A binder for this site on a bacterial BrnT family toxin faced a problem of mixed chemistry. Aromatic and aliphatic side chains on the toxin's strands and an adjoining helix lay among charged residues and exposed backbone groups, so covering the oily surface also meant accommodating polar atoms that water would otherwise satisfy. A series of nanobody variants was ranked against this site, each made from the best design so far. All structures and outcomes were predicted by computation, and none was checked by experiment.

The target sequence: MRFEWDPAKATANERKHKVTFEAAQSVFYDEFAVQFFDDEHSEDEERFLLLGMSSDAKLLLVCHCERERGEVIRIISARKATTREAKFYRGS

The starting nanobody, numbered sequentially along its chain: QVQLVESGGALVQPGGSLRLSCAASGFAVRLYVMRWYRQAPGKEREWVAGISGGTGRTSYEDSVKGRFTISRDDARNTVYLQMNSLKPEDTAVYYCAKMELSMDHDPRPYWGQGTQVTVSS

Here is the predicted structure of the unmutated complex.
Amino acid sequence: MRFEWDPAKATANERKHKVTFEAAQSVFYDEFAVQFFDDEHSEDEERFLLLGMSSDAKLLLVCHCERERGEVIRIISARKATTREAKFYRGS
Amino acid sequence: QVQLVESGGALVQPGGSLRLSCAASGFAVRLYVMRWYRQAPGKEREWVAGISGGTGRTSYEDSVKGRFTISRDDARNTVYLQMNSLKPEDTAVYYCAKMELSMDHDPRPYWGQGTQVTVSS
Repeated sequence: MRFEWDPAKATANERKHKVTFEAAQSVFYDEFAVQFFDDEHSEDEERFLLLGMSSDAKLLLVCHCERERGEVIRIISARKATTREAKFYRGS
Repeated sequence: QVQLVESGGALVQPGGSLRLSCAASGFAVRLYVMRWYRQAPGKEREWVAGISGGTGRTSYEDSVKGRFTISRDDARNTVYLQMNSLKPEDTAVYYCAKMELSMDHDPRPYWGQGTQVTVSS
């Protein structure tokens, strides 16, 4: 499983949301992360939202898509989860 | 239009079993996180079990682990909750929920109407 992203989007995301795509990448190793289908943005390619804990112990919502039949994950955006969104993580 | 219809709730003796069904329309259950919640009289609604979209990974609240099993039938667009070894403490209205998140707005879970499970001798 490999990760990719647009460096310009990573920089803009960090400026806007204070979350690095490296931290977002770490969420994919959270065994308890919950994946949601992003119905609103899946017309051209299937997009997903991953809700889970980063390696620096922050609960993040990560927007991503899959390439090469799921062998490559492209990170599109990431931010901290809100209190309402946190309730969707592991039944909290 | 999203619709969830729960069924299968009944009066049952302690130690008994029930299977709840959640028939969904307006979306494909295989794509979304689906959960069961329950609410006993005078208590807050609590999470019971969940099944993730895609992979179908399941998770359970500690008090039901090993007794309850969530599953789904993608062809029937239906989610199930198999409840074994029922206890009086399991008495509640059980709700099916479609969990939905967006990067751009607040989450809005969709709820069914609920089905009553009563465990008493």

At the start, the binder's CDR3 loop supplied much of the interface. Its Leu101 and Met103 rested on the target's hydrophobic strands, while its Met99, Pro107 and Pro109 gathered around target Phe88 in the helix. CDR1 covered target Val34, Phe36 and Phe37.

The first variant put arginine in place of binder Leu31, glycine in place of Thr55, tyrosine in place of Glu100 and arginine in place of Ser102. It ranked worse and was dropped. Leu31 had lain against target Phe37, and the backbone of Ser102 had hydrogen-bonded to target Arg79. The variant could not be placed reliably on the toxin, so the contacts did not reveal which change was responsible.

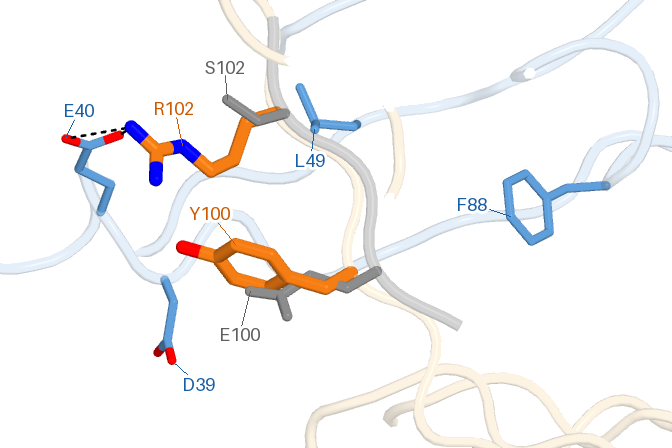
Arginine in place of binder Ser102 and tyrosine in place of Glu100, with old side chains gray, new ones orange, and target Asp39, Glu40, Leu49 and Phe88 blue. Here and below, any dashes link polar atoms that lie close in one sampled model; only those that persist from model to model count as bonds in the text.

Glutamate in place of binder Ser52, in CDR2, ranked far better and was carried forward. Serine had found no lasting partner, whereas glutamate lay against target Val34. Its extra length probably let it reach the strand, since even a charged side chain offers methylene groups to a hydrophobic neighbour.

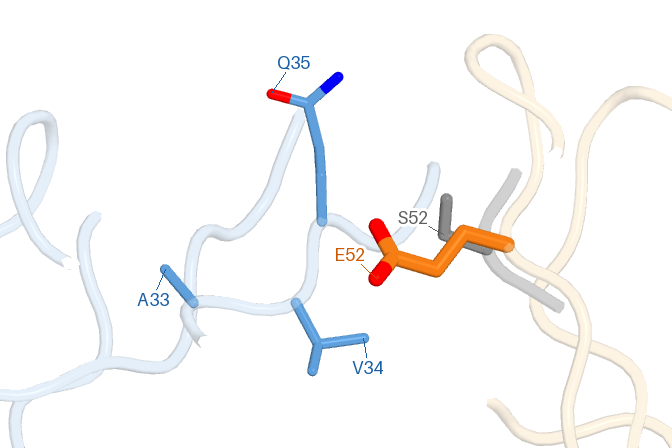
Glutamate in place of binder Ser52, with target Ala33, Val34 and Gln35.

With glutamine in place of both Arg35 and Pro107, alanine in place of Glu100 and valine in place of Leu101, the binder ranked far worse, and the changes were discarded. Gln35 lost the arginine's hydrogen bond to the backbone of target Phe88. Val101 met target Leu49 instead of Leu51. Gln107 hydrogen-bonded to target Glu40 but gave up the proline's contact with target Arg84, Glu85 and Phe88. Poorer coverage of the helix was a plausible cause, though no substitution was isolated.

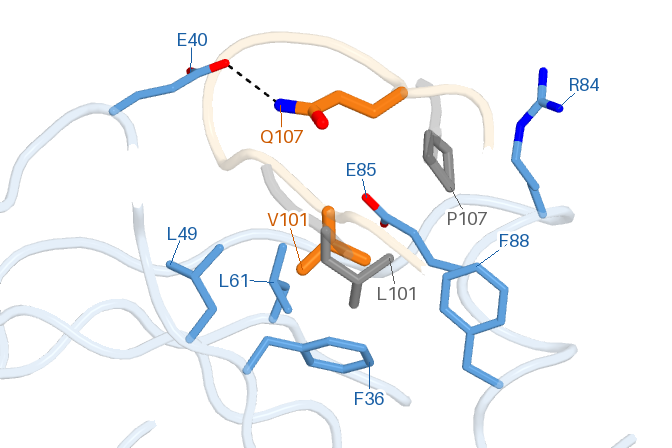
Valine in place of binder Leu101 and glutamine in place of Pro107, with target Phe36, Glu40, Leu49, Arg84, Glu85 and Phe88.

Another variant carried leucine in place of both binder Arg35 and Met99, methionine in place of Leu101 and isoleucine in place of Pro109. It ranked better and became the best design so far. Leu99 and Ile109 kept their predecessors' aromatic partners, while Leu35 lost the bond to target Phe88. Met101 still touched target Phe36 and Phe88, but exchanged target Leu51 for Leu49, Leu61 and Glu85. A flexible, unbranched chain may have fitted better between strands and helix, although the gain belonged to the whole set.

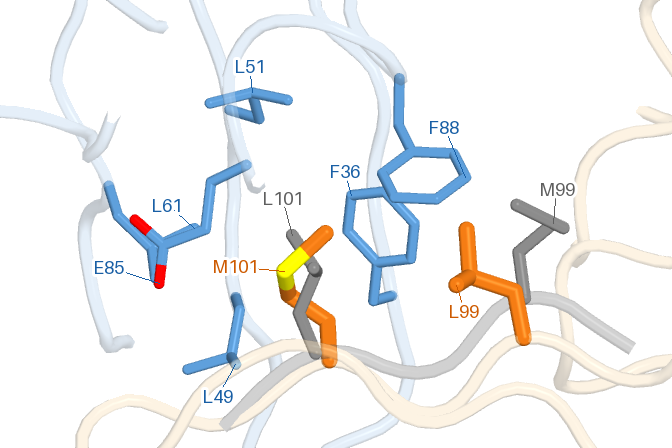
Methionine in place of binder Leu101 and leucine in place of Met99, with target Phe36, Leu49, Leu51, Leu61, Glu85 and Phe88.

Tyrosine in place of binder Arg108 left the ranking about the same and was not kept. The arginine had only grazed target Glu40, and tyrosine made no persistent contact, which suggested that this pair of opposite charges had contributed little.

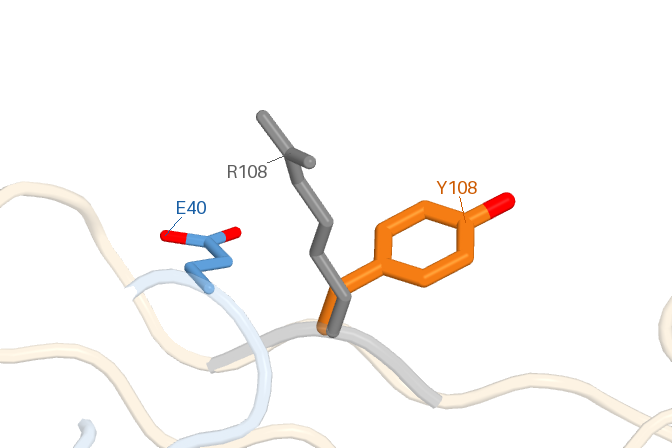
Tyrosine in place of binder Arg108, with target Glu40.

Serine in place of binder Glu52, combined with leucine in place of Met101, ranked far worse, so both longer residues stayed. Ser52 fell away from target Val34, and Leu101 retained only target Phe36. Binder Arg57 also lost hydrogen bonds to the backbone of target Phe32 and Ala33. The interface appeared to have loosened at CDR2 and CDR3 together.

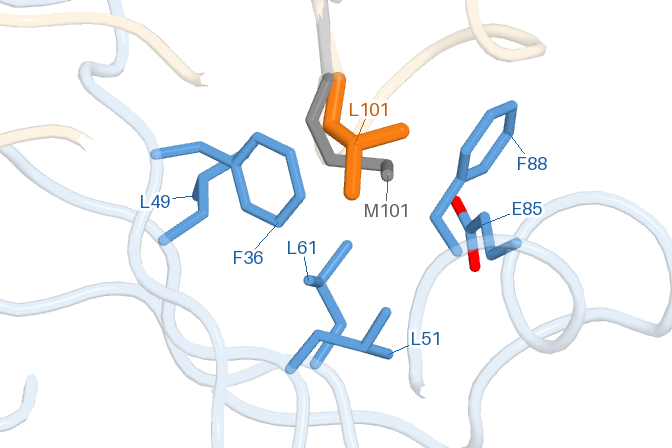
Leucine in place of binder Met101, with target Phe36, Leu49, Leu51, Leu61, Glu85 and Phe88.

With asparagine in place of binder Ser102, the ranking was essentially unchanged, and serine remained. Both residues hydrogen-bonded to target Glu40 and, through their backbone, to target Arg79, so either small polar side chain seemed to serve. Hydrogen bonds from binder Asp104 to target His41 and from binder His105 to target Glu40 disappeared without evident cost.

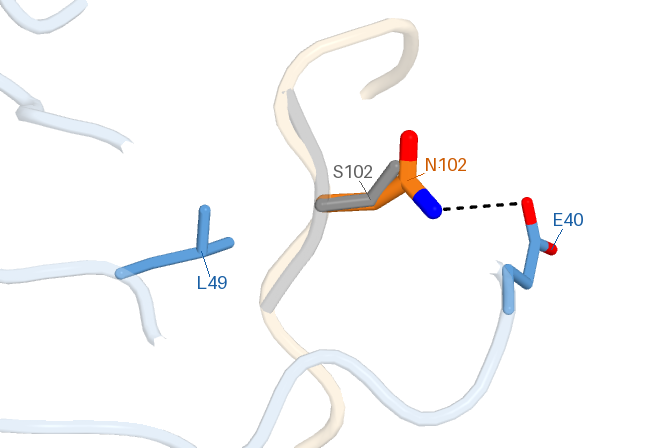
Asparagine in place of binder Ser102, with target Glu40 and Leu49.

The next variant had leucine in place of binder Tyr32, asparagine in place of both Glu100 and Ser102, and phenylalanine in place of Asp104. It ranked far worse and was set aside. Leu32 still met target Phe37 but lacked the tyrosine's hydrogen bond to target Asp39. Both asparagines bonded to target Glu40, and Phe104 leaned on target His41, yet the backbone bond from position 102 to target Arg79 was gone. The lost bonds may have outweighed any relief from removing two acids beside an acidic loop. Because Asn102 alone had been neutral, the damage probably involved the other changes.

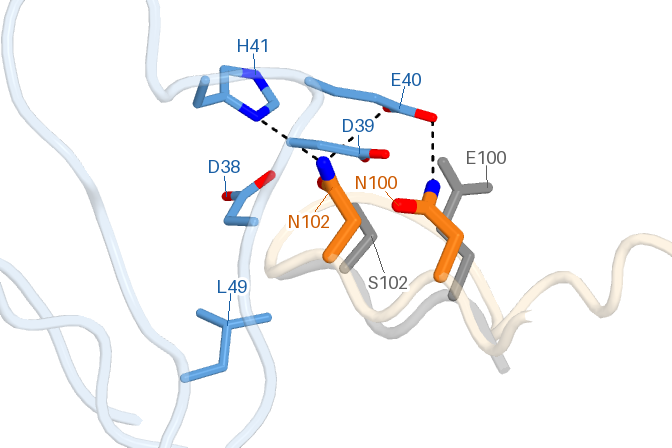
Asparagine in place of binder Ser102 and Glu100, with target Asp38, Asp39, Glu40, His41 and Leu49.

On its own, serine in place of binder Glu52 ranked worse, and glutamate was retained. Contact with target Val34 became marginal, and binder Arg57 again lost its bonds to target Phe32 and Ala33, consistent with a need for reach at position 52. The penalty had been larger when Leu101 accompanied this substitution, which implied that Met101 made a contribution of its own.

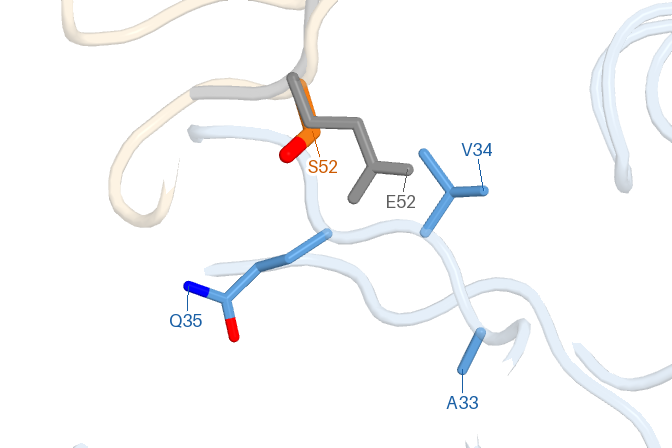
Serine in place of binder Glu52, with target Ala33, Val34 and Gln35.

Isoleucine in place of binder Leu31 was then combined with leucine in place of Met101, glycine in place of His105 and alanine in place of Ile109. The combination ranked worse and was rejected. Ile31 preserved the contact with target Phe37, but Leu101 again reached only target Phe36. Gly105 lost the hydrogen bond to target Glu40, and Ala109 fell short of target Phe88. Thinner packing by CDR3 was a likely explanation, though the loss could not be apportioned.

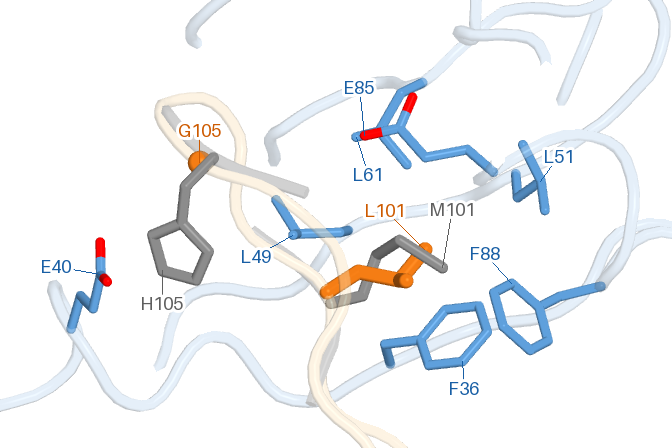
Leucine in place of binder Met101 and glycine in place of His105, with target Phe36, Glu40, Leu49, Leu61, Glu85 and Phe88.

A variant with glutamate in place of binder Asp104 and serine in place of Asp106 ranked about level with the best design so far and did not replace it. Position 104 remained an acid near target Glu40 and lost its bond to target His41, while Ser106 gave up a salt bridge to target Arg84. Water competes well for such polar pairs, which may explain why the variant tolerated their loss.

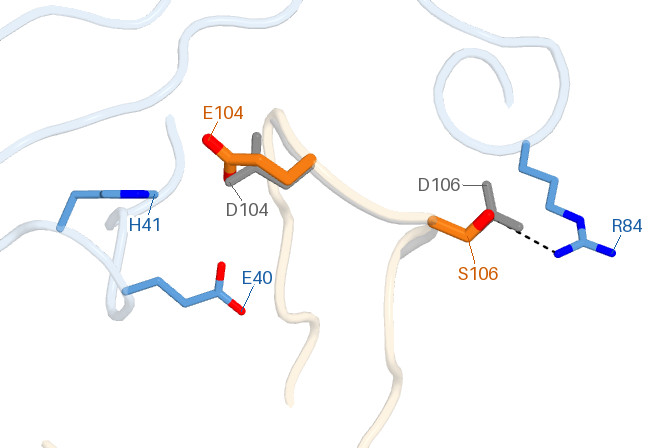
Glutamate in place of binder Asp104 and serine in place of Asp106, with target Glu40, His41 and Arg84.

Valine in place of binder Arg57 ranked about the same and was not adopted. Arginine had rested on target Phe32 and hydrogen-bonded to the backbone of target Glu31, Phe32 and Ala33, whereas valine merely brushed target Arg90. Those bonds perhaps did little more than repay the cost of ordering and desolvating a long, charged side chain.

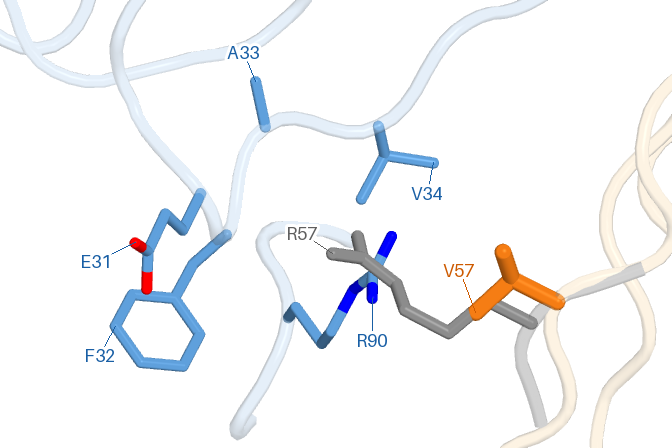
Valine in place of binder Arg57, with target Glu31, Phe32, Ala33, Val34 and Arg90.

Methionine in place of binder Arg57 also made no appreciable difference to the ranking, so arginine stayed. The same hydrogen bonds vanished, and methionine settled against target Arg90. This tolerance suggested that the earlier penalty for Ser52 had not arisen mainly from disturbing Arg57.

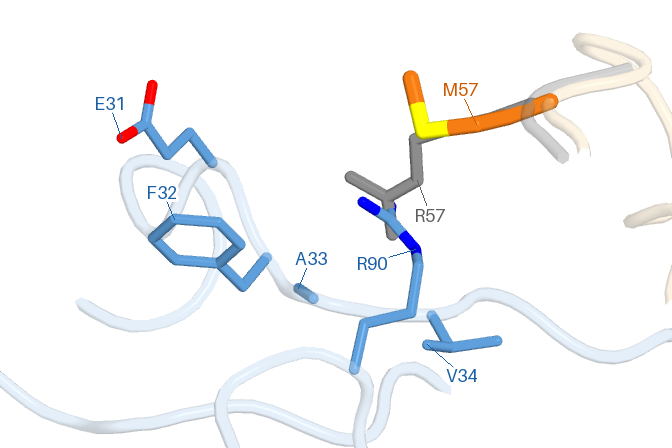
Methionine in place of binder Arg57, with target Glu31, Phe32, Ala33, Val34 and Arg90.

Arginine in place of binder Leu35, together with tyrosine in place of Gly54, ranked better, and both were carried forward. Arg35 recovered its hydrogen bond to the backbone of target Phe88. Where glycine had made no regular contact, Tyr54 lay against target Phe37, Glu46 and Phe48 and hydrogen-bonded to that glutamate, as suits a ring with a polar tip. Binder Glu52 also gained a bond to the backbone of target Gln35, while binder Tyr32 left target Phe37. Either substitution, or both, could have produced the gain.

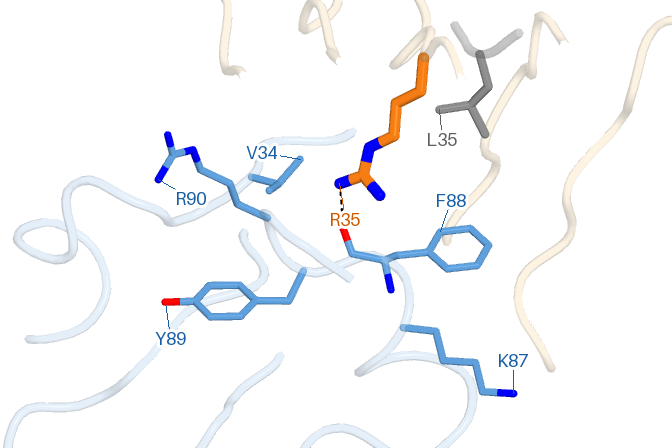
Arginine in place of binder Leu35, with target Val34, Lys87, Phe88, Tyr89 and Arg90.

With isoleucine in place of Asp104 and leucine in place of Pro107, the binder ranked worse, and neither was kept. Ile104 removed a like charge near target Glu40 but only skimmed target His41. Leu107 touched target Phe88 and bonded through its backbone to target Arg84, but lost the proline's packing against target Arg84 and Glu85. Proline's compact, rigid ring may have suited the helix better, although the two changes were not separated.

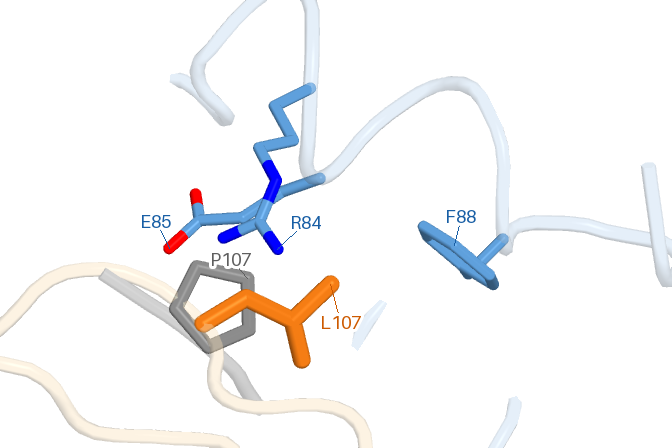
Leucine in place of binder Pro107, with target Arg84, Glu85 and Phe88.

Tyrosine in place of binder Leu99 ranked far worse, and leucine stayed. Leucine, like methionine before it, had spanned target Phe36 and Phe88, whereas tyrosine met only Phe88. Binder Val33 also lost contact with target Val34, and binder Glu52 with target Gln35. The bulky, polar-tipped ring probably fitted poorly in a space that accepted aliphatic chains, displacing nearby parts of the binder.

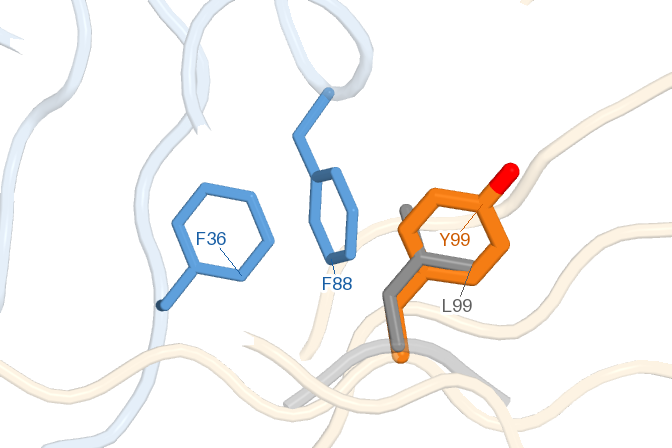
Tyrosine in place of binder Leu99, with target Phe36 and Phe88.

The best design overall was the variant that restored Arg35 and introduced Tyr54. It differed from the starting nanobody by Glu52, Tyr54, Leu99, Met101 and Ile109, ranked far better than that start, and had a confidently predicted interface.

Its sequence: QVQLVESGGALVQPGGSLRLSCAASGFAVRLYVMRWYRQAPGKEREWVAGIEGYTGRTSYEDSVKGRFTISRDDARNTVYLQMNSLKPEDTAVYYCAKLEMSMDHDPRIYWGQGTQVTVSS

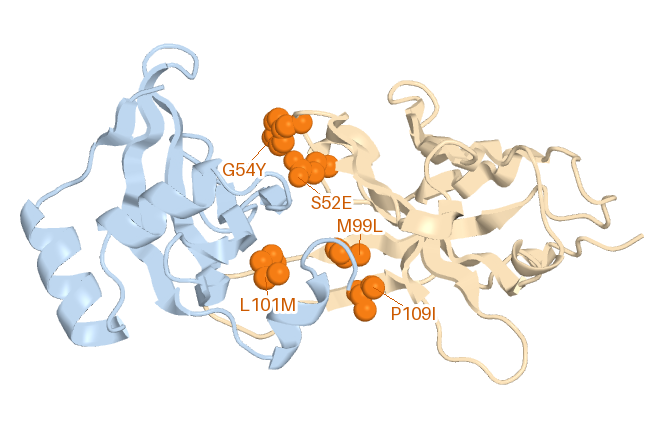
The whole final complex, with the target pale blue, the binder pale orange and the side chains that differ from the start as orange spheres.

The predictions favored a binder that filled the space around target Phe36 and Phe88 with nonaromatic, hydrophobic side chains, namely leucine at 99 and methionine at 101, and that reached target Val34 and Gln35 with glutamate at 52. They also favored binder Tyr54 beside target Phe37 and Phe48, with Arg35 and Pro107 against the target helix, although that evidence came only from combined substitutions. Binder Met103 covered the strands and joined Ser102 in backbone bonding to target Arg79, but was never varied. Binder positions 57 and 108 were permissive, and 102, 104 and 106 accepted modest polar replacements. The changes to avoid, for predicted binding, were serine at 52, tyrosine at 99 and, less directly shown, a shorter branched chain at 101.